The nanobody covered a surface of the LexA repressor from Betaproteobacteria formed by β-strands and their adjoining loops, where exposed backbone and hydrophobic side chains lay among several charged residues. All structures were modelled, and computation rather than experiment decided whether a mutation strengthened binding, weakened it or left it alone.

LexA sequence: MDKIIPIKPQAPADACSGAESFALMVLGDSMLPEFSEGEIIIIEPEGLATDGAYVLAFHHEEWIFRQLRRADDAWRLCPLNPAYPEIDIADLSAVRGVIIQKAKPGRRRALKTYVA

Starting nanobody: EVQLLESGGGEVQPGGSLRLSCAASGFTVSSYLMSWYRQAPGKQREWVSTINKDGSTFYAESVKGRFTISRDNAKNTLYLQMSSLRAEDTAVYYCAKHSGDVVDLWGRLPAYWGQGTLVTVKP

Structure prediction before any mutation:
Amino acid sequence: MDKIIPIKPQAPADACSGAESFALMVLGDSMLPEFSEGEIIIIEPEGLATDGAYVLAFHHEEWIFRQLRRADDAWRLCPLNPAYPEIDIADLSAVRGVIIQKAKPGRRRALKTYVA
Amino acid sequence: EVQLLESGGGEVQPGGSLRLSCAASGFTVSSYLMSWYRQAPGKQREWVSTINKDGSTFYAESVKGRFTISRDNAKNTLYLQMSSLRAEDTAVYYCAKHSGDVVDLWGRLPAYWGQGTLVTVKP
């Protein structure tokens, strides 16, 4: 990766309010096929968390990256790779930001934009 | 109590090598994403390398091909083998334990850090 979209460091408690966007690197295969290891994703802490959005969540003291799905009157954090478990959540308090872009390594840092 | 204790830093000539160690206690190293970060004087902390639970490894572009992250599960210790060192590698190197399955490039999400070990590559 030759260039990374700059982010400001921010305390986790402030990730969902008033914060600038920031960058994470995708690891593992839980979000295959859409997100591959080594790709850089951009998190908008104040992004709108709706059905189908990709989100950063803090769940049981762990930061995780999942697709948000509506399940009746509740929500589910879903890996795109079905080998990984889904997580039921009662509300959106665990959601700390929305993925709005990713950068693919190796090809001029092309960005893909995500609309929730 | 989670503890991370880095060692192995020192002074080295350009092109030289060092091996950093991070002795961990209070958790099993192979059960978590583990990373090395570094912070040069007057600069923001930056990600260097990560080893995943399954043993796969990842490197910042600036160190790829020169640094190797590894672990010894019997000793519960994380390593960073550094070779072909350059002046720009001068920094305090930190071992970090991640909580979850993401790595941020500035090291603000990990809750557990070592105190750091200084690496100085002479100009």
């Amino acid at each position: 990766m030759d260039k990374i979209i700059p982010i400001k460091p921010q305390a986790p408690a402030d990730a969902c309010s008033g914060a600038e966007s920031f960058a994470l690197m995708v690891l593992g295969d839980s979000m295959l096929p859409e997100f591959s290891e080594g790709e850089i994703i951009i998190i908008e802490p104040e992004g709108l968390a709706t059905d189908g959005a990709y989100v950063l969540a803090f769940h049981h003291e762990e930061w995780i990256f999942r697709q948000l799905r509506r399940a009746d009157d509740a929500w589910r954090l879903c890996p795109l790779n079905p080998a990984y478990p889904e997580i039921d959540i009662a509300d959106l308090s665990a959601v700390r930001g929305v993925i709005i872009q990713k950068a693919k390594p190796g090809r001029r840092r092309a960005l893909k934009t995500y609309v929730a | 109590e989670v503890q991370l204790l880095e060692s192995g830093g020192g002074e080295v000539q350009p092109g030289g090598s060092l091996r950093l160690s991070c002795a961990a206690s209070g958790f099993t190293v192979s059960s978590y994403l583990m990373s090395w970060y570094r912070q040069a004087p007057g600069k923001q902390r930056e990600w260097v390398s990560t080893i995943n639970k399954d043993g796969s490894t990842f490197y910042a572009e600036s160190v790829k091909g020169r640094f190797t992250i590894s672990r010894d599960n019997a000793k519960n210790t994380l390593y960073l083998q550094m070779s072909s060192l350059r002046a720009e590698d001068t920094a305090v190197y930190y071992c970090a334990k991640h909580s979850g399955d993401v790595v941020d490039l500035w090291g603000r999400l990990p809750a557990y850090w070592g105190q750091g070990t200084l690496v100085t590559v002479k100009p």

Numbering is sequential along each chain, not by an antibody scheme. Target residues are marked as LexA; all others belong to the nanobody. Each round began from the best design so far, the parent sequence.

## Round 1: Phe58Lys and Leu105Ile

With Phe58Lys in CDR2 and Leu105Ile in CDR3, computed binding went down sharply. Phe58 had rested against LexA Met25, Leu27 and Glu37, and Leu105 against LexA Ala23 and Ile40. The variant could not be placed reliably, so disrupted hydrophobic packing was only a plausible explanation.

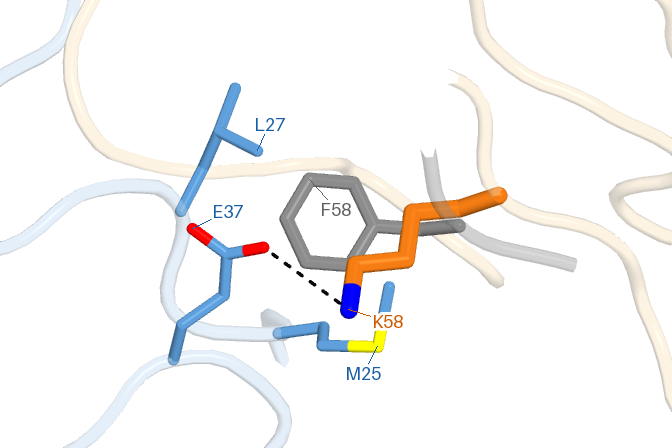
Phe58Lys beside LexA Met25, Leu27 and Glu37, with the old side chain gray, the new one orange and target residues blue. Throughout, dashed lines are the polar contacts of just the one model drawn; the description keeps to bonds found in a majority of the models.

## Round 2: Phe58Ile and Gly100Glu

Phe58Ile with Gly100Glu came out behind in the prediction. Isoleucine reached only LexA Glu37, losing the ring's two hydrophobic partners. In CDR3, Glu100 brought a like charge near LexA Glu62, and Ser99 and Asp101 lost their backbone hydrogen bonds to LexA Trp63. New contacts with LexA Phe65 apparently did not compensate.

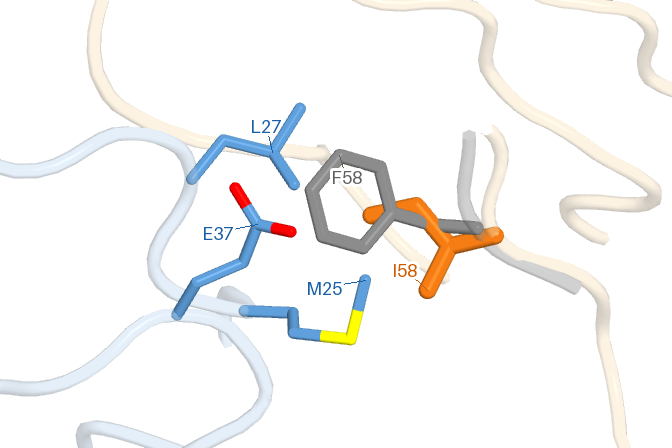
Phe58Ile with LexA Met25, Leu27 and Glu37.

## Round 3: Arg108Trp and Leu109Asn

The CDR3 pair Arg108Trp and Leu109Asn was predicted to destabilize the complex. Arg108 had touched only LexA Phe22, whereas tryptophan, in a shifted pose, also reached LexA Ala11, Pro12, Leu24 and Trp63. Asn109 kept LexA Trp63 but lost LexA Leu24, and placing a polar amide on this hydrophobic patch may have outweighed the added packing.

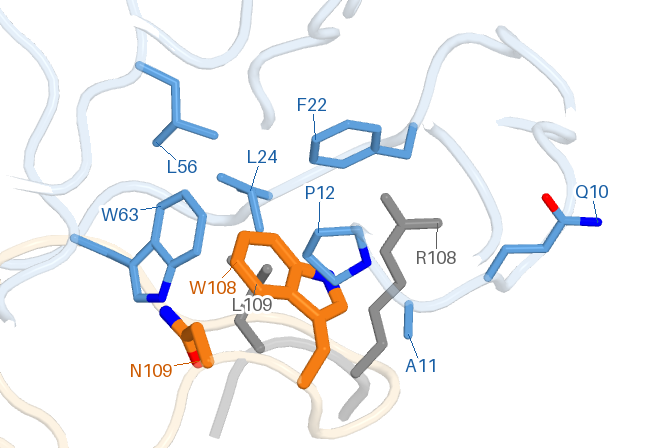
Arg108Trp and Leu109Asn near LexA Pro12, Phe22, Leu24 and Trp63.

## Round 4: Gly100Asn and Trp106Ala

After Gly100Asn and Trp106Ala, both in CDR3, predicted affinity fell. Glycine had only grazed LexA Glu62 and Trp63; asparagine hydrogen-bonded to that glutamate. Neither residue at position 106 made a lasting contact. The pose shifted, but the contacts did not explain the decline.

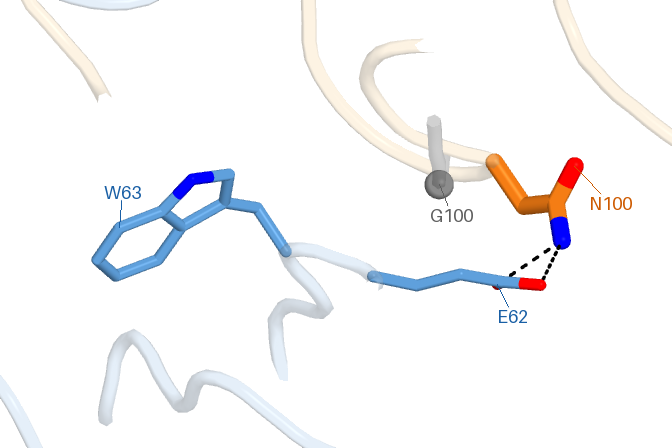
Gly100Asn beside LexA Glu62 and Trp63.

## Round 5: Phe58Tyr and Trp106Asn

Phe58Tyr and Trp106Asn left computed binding essentially unchanged. Tyrosine preserved the aromatic packing against LexA Met25 and Leu27 and hydrogen-bonded to LexA Glu37. Asn106 newly touched LexA Phe22 and bonded to the backbone of LexA Ala23. Such bonds may only repay the cost of displacing water, and the parent sequence was retained.

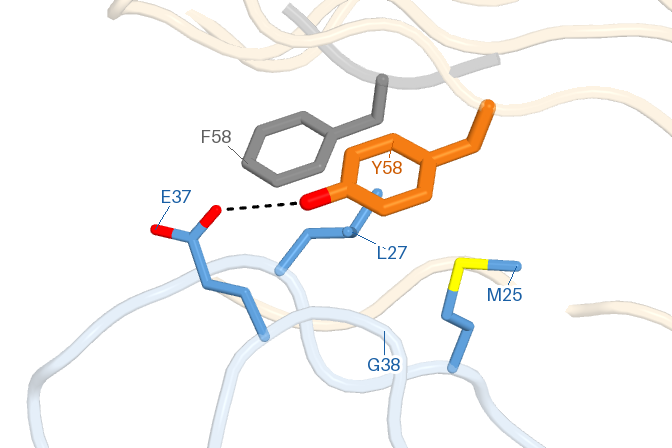
Phe58Tyr among LexA Met25, Leu27, Glu37 and Gly38.

## Round 6: Asp101Gln and Leu109Tyr

Asp101Gln and Leu109Tyr came out far behind in the prediction, with no dependable pose. Asp101 had formed a salt bridge with LexA Arg66, which neutral glutamine could not reproduce. Tyrosine added bulk and a hydroxyl where leucine had met LexA Leu24 and Trp63. Either mutation could have been responsible.

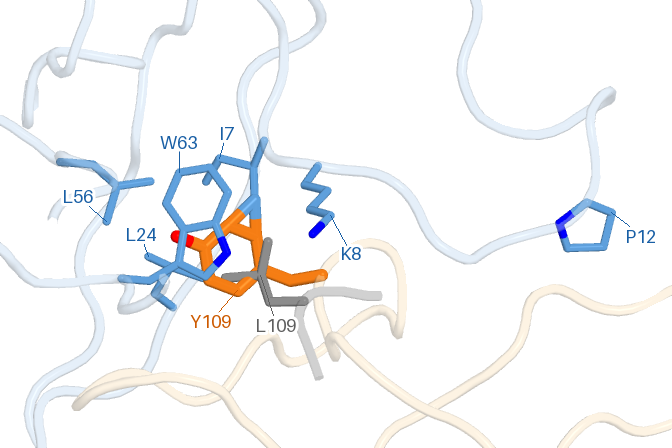
Leu109Tyr near LexA Leu24, Leu56 and Trp63.

## Round 7: Asp104Pro and Ala111Ile

With Asp104Pro and Ala111Ile in CDR3, predicted affinity rose, and both entered the parent sequence. Proline lay against LexA Leu24 as aspartate had, while position 111 still made no steady contact. As the pose shifted, Trp106 met LexA Ala23 and Arg108 left LexA Phe22. Proline may have stiffened the loop and spared a hydrophobic surface a charge, although its effect was not isolated.

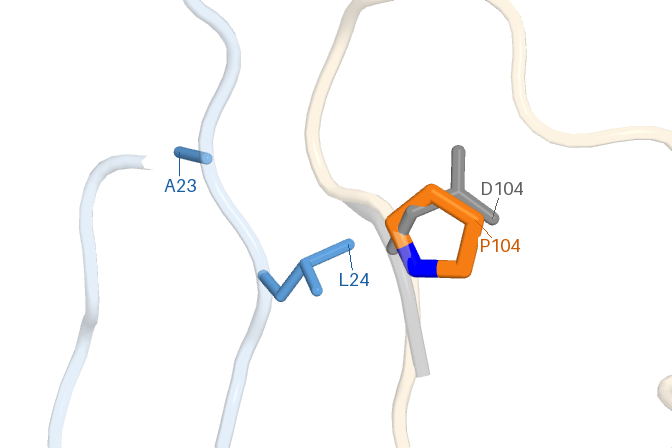
Asp104Pro beside LexA Ala23 and Leu24.

## Round 8: Ser99His and Asp101Ile

Ser99His and Asp101Ile were predicted to destabilize the complex severely. Histidine lost serine's backbone hydrogen bond to LexA Trp63 and merely brushed the surface. Ile101 kept the backbone bonds to LexA Leu27 and Trp63 and touched LexA Ile64. The lost bond or the missing carboxylate may have outweighed new contacts elsewhere.

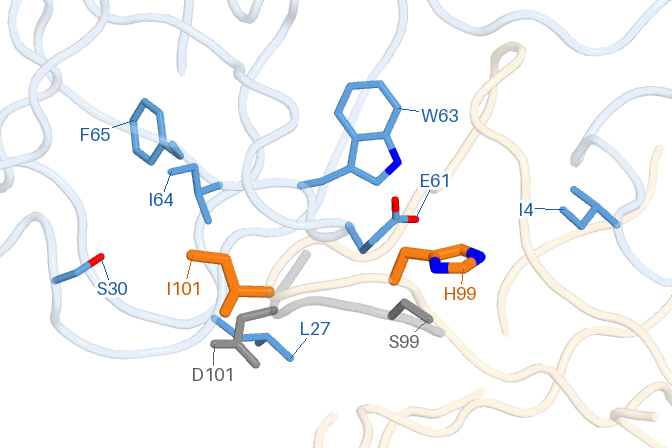
Ser99His and Asp101Ile with LexA Leu27, Glu61, Trp63 and Ile64.

## Round 9: Val102Ile and Leu109Ile

Val102Ile and Leu109Ile in CDR3 sent computed binding steeply down. Ile102 retained LexA Leu24 and Trp63 but lost LexA Phe65, while Ile109 touched LexA Phe22 and Trp63 just as leucine had. So small a difference hardly accounted for the result, which suggested that shape mattered here as well as hydrophobicity.

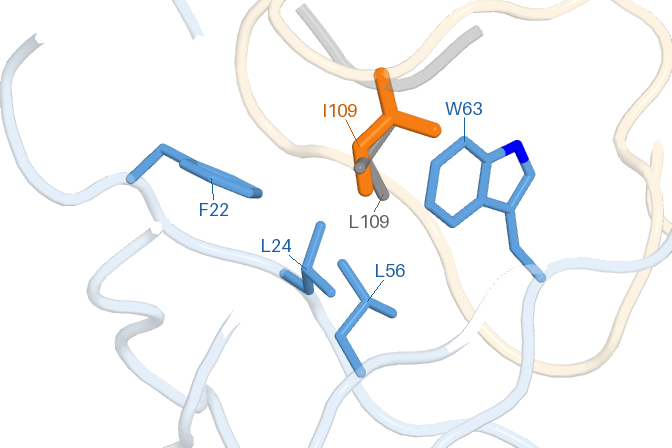
Leu109Ile near LexA Phe22, Leu24, Leu56 and Trp63, with the old binder superimposed on the new pose.

## Round 10: Asn52Pro and Pro104Asn

Following Asn52Pro and Pro104Asn, predicted affinity fell greatly, and no credible pose emerged. Asn52 in CDR2 had only skimmed LexA Leu27, but proline could have distorted the backbone there. Asn104, meanwhile, replaced a rigid ring on LexA Leu24 with a more flexible, polar residue.

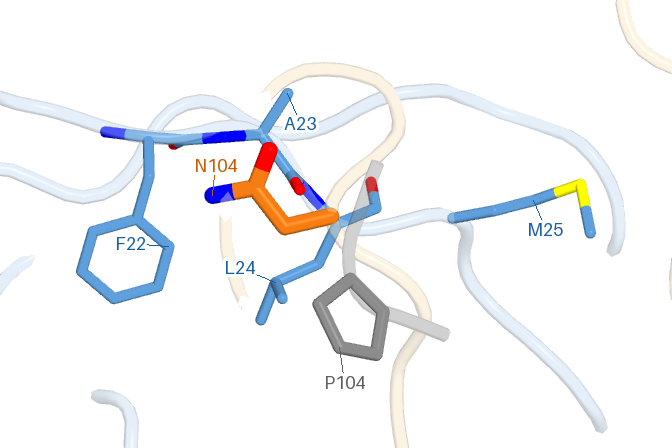
Pro104Asn beside LexA Phe22 to Met25, with the variant superimposed on the earlier design's pose.

## Round 11: Phe58His and Asp101Ser

The variant carrying Phe58His and Asp101Ser came out behind in the prediction. Histidine kept all of phenylalanine's partners and hydrogen-bonded to LexA Glu37, and serine kept both backbone bonds at position 101. However, the pose shifted and Val102 lost LexA Trp63. A more polar ring or the loss of negative charge may have contributed.

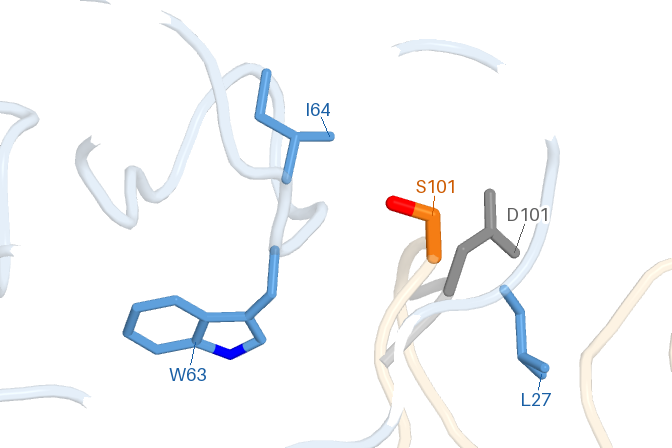
Asp101Ser with LexA Leu27, Trp63 and Ile64.

## Round 12: Phe58Asn and Ser99Thr

Phe58Asn and Ser99Thr brought a large fall in predicted affinity, leaving the binding geometry uncertain. Asparagine probably could not cover LexA Met25 and Leu27 as the ring had, and the branched threonine might have disturbed the backbone bond to LexA Trp63.

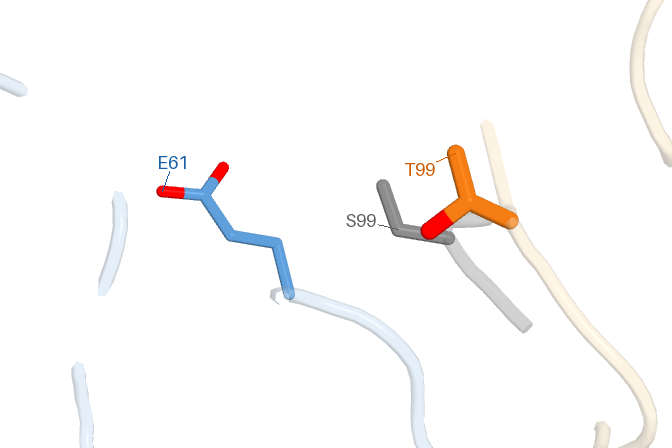
Ser99Thr near LexA Glu61, with the variant overlaid on the earlier design's pose.

## Round 13: Asn52Thr and Ser56Lys

Asn52Thr and Ser56Lys in CDR2 were predicted to stabilize the complex and were carried forward. In a shifted pose, threonine settled against LexA Leu27, which asparagine had scarcely reached. Ser56 had lacked a steady partner, whereas the long, positive lysine formed a salt bridge with LexA Glu37. Both contacts plausibly helped.

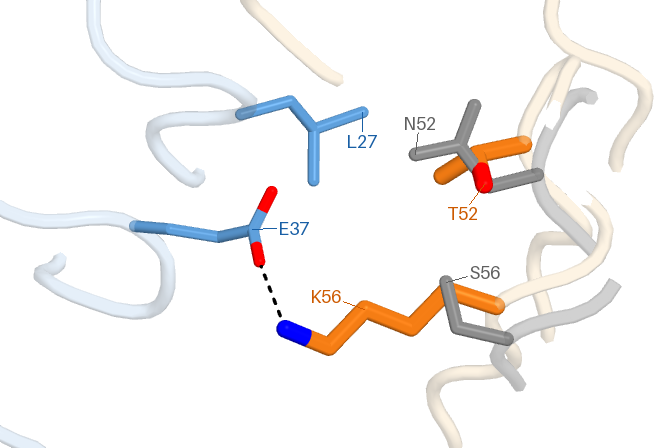
Asn52Thr and Ser56Lys beside LexA Leu27 and Glu37.

## Round 14: Gly100Asn and Pro104Lys

With Gly100Asn and Pro104Lys, computed binding went far down, and the nanobody could not be positioned with confidence. Asparagine added a side chain where glycine had passed close to LexA Glu62, Trp63 and Ile64, and lysine put a charge where proline had met LexA Leu24. Either could have altered the loop's conformation.

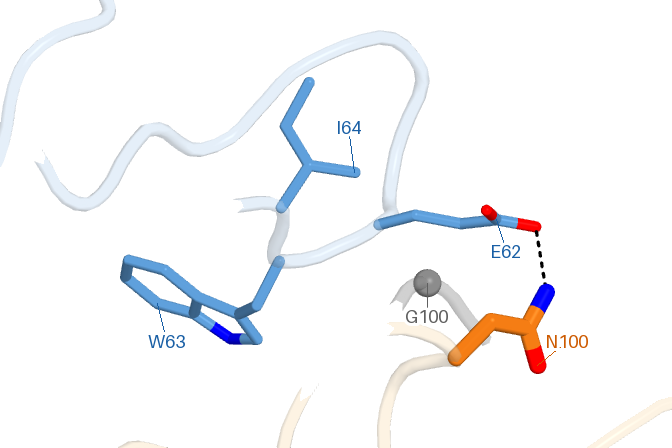
Gly100Asn alongside LexA Glu62, Trp63 and Ile64.

## Round 15: Val103Ala and Pro104Asp

Val103Ala and the reversion Pro104Asp finished far behind in the prediction. Alanine kept the backbone bond to LexA Met25 but no longer packed against it, while Asp104 still touched LexA Leu24. The pose moved, separating Phe58 from LexA Met25 and Leu105 from LexA Ala23, which suggested that this part of CDR3 supported neighboring contacts.

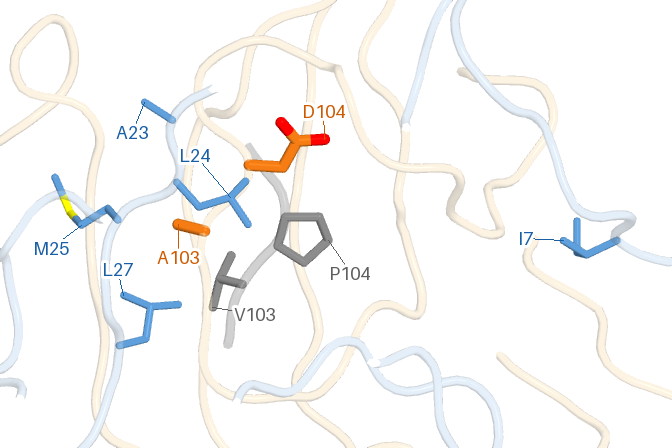
Val103Ala and Pro104Asp with LexA Ala23, Leu24, Met25 and Leu27.

## Round 16: Ser99Asn and Leu109Asn

Ser99Asn together with Leu109Asn was predicted to destabilize the complex greatly. Asn99 kept serine's contacts and added a bond to the backbone of LexA Glu61. Asn109, however, left LexA Phe22 and Trp63 for LexA Pro12, and in the shifted pose Trp106 and Pro110 also lost contacts with those aromatic residues. As in round 3, an amide seemed ill suited to this patch.

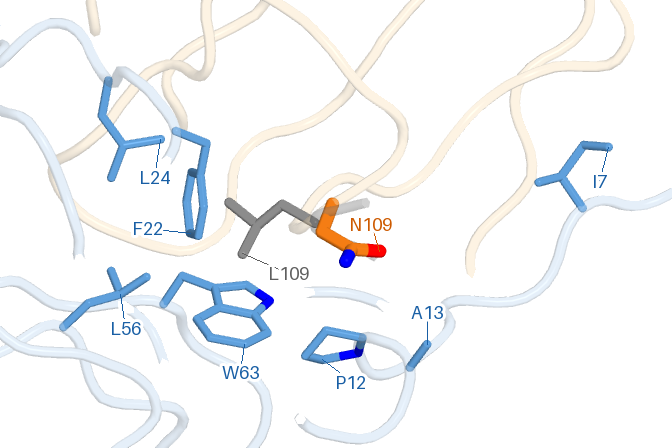
Leu109Asn near LexA Pro12, Phe22, Leu24 and Trp63.

## Round 17: Val103Ala and Trp106Gly

Val103Ala and Trp106Gly lowered predicted affinity sharply. Alanine again gave up packing against LexA Met25, and glycine lost tryptophan's contact with LexA Phe22. As the pose shifted, Phe58 left LexA Leu27 and Leu105 lost its backbone bond to LexA Ala23. That bond had also broken in round 15, pointing tentatively to the shared Val103Ala.

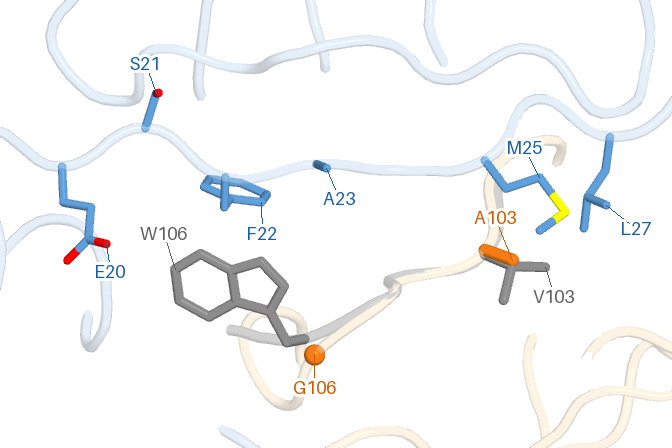
Val103Ala and Trp106Gly beside LexA Phe22, Ala23, Met25 and Leu27.

## Round 18: Trp106Ser and Leu109Phe

With Trp106Ser and Leu109Phe, computed binding went up, and both were kept. Serine relinquished the contact with LexA Phe22, but Phe109 held LexA Phe22 and Trp63 and extended to LexA Leu24 and Leu56. The nonpolar ring probably filled this patch more completely than leucine, although the two mutations were not tested apart.

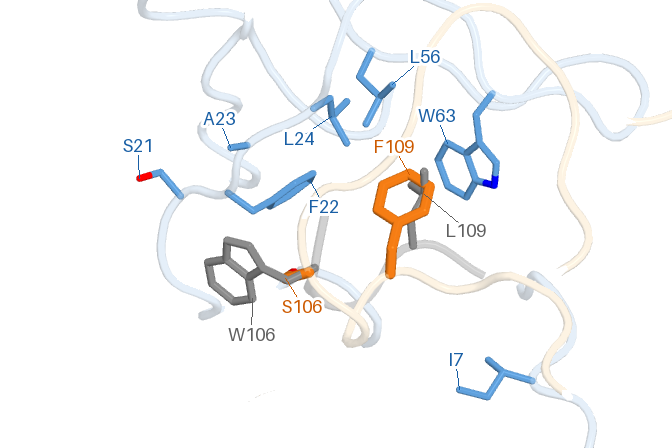
Trp106Ser and Leu109Phe among LexA Phe22, Leu24, Leu56 and Trp63.

## The resulting interface

The best design carried Asn52Thr, Ser56Lys, Asp104Pro, Trp106Ser, Leu109Phe and Ala111Ile. It came out far ahead of the starting nanobody in the prediction, with a confidently modelled interface.

Final nanobody: EVQLLESGGGEVQPGGSLRLSCAASGFTVSSYLMSWYRQAPGKQREWVSTITKDGKTFYAESVKGRFTISRDNAKNTLYLQMSSLRAEDTAVYYCAKHSGDVVPLSGRFPIYWGQGTLVTVKP

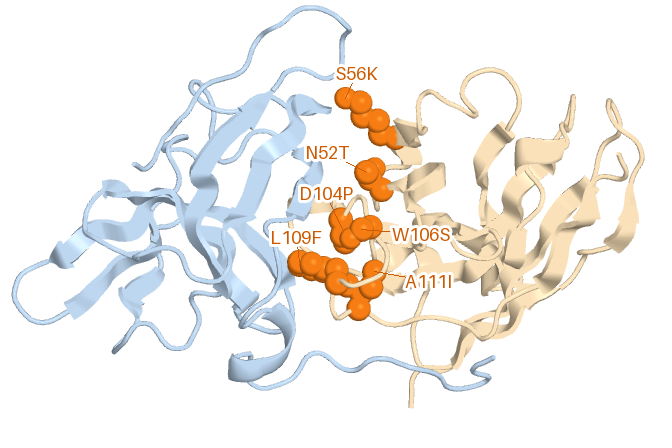
The whole final complex, with LexA pale blue, the nanobody pale orange and side chains that differ from the start as orange spheres.

The predictions favored a CDR3 that paired its backbone with the target's: Ser99 and Asp101 with LexA Trp63, Val103 with LexA Met25, and Leu105 with LexA Ala23. Around these bonds they favored closely fitting nonpolar side chains, namely valines at 102 and 103, proline at 104, leucine at 105 and phenylalanine at 109. In CDR2, phenylalanine or tyrosine at 58 covered LexA Met25 and Leu27, with Thr52 alongside. Complementary charges completed the interface, Lys56 facing LexA Glu37 and Asp101 facing LexA Arg66, while position 106 tolerated small polar residues.

Because mutations came in pairs, individual penalties remained inferences. With that caveat, the predictions argued against losing the aromatic ring at 58 or the carboxylate at 101, enlarging Ser99 or Gly100, shortening Val103, replacing Pro104, or putting a polar group at 109.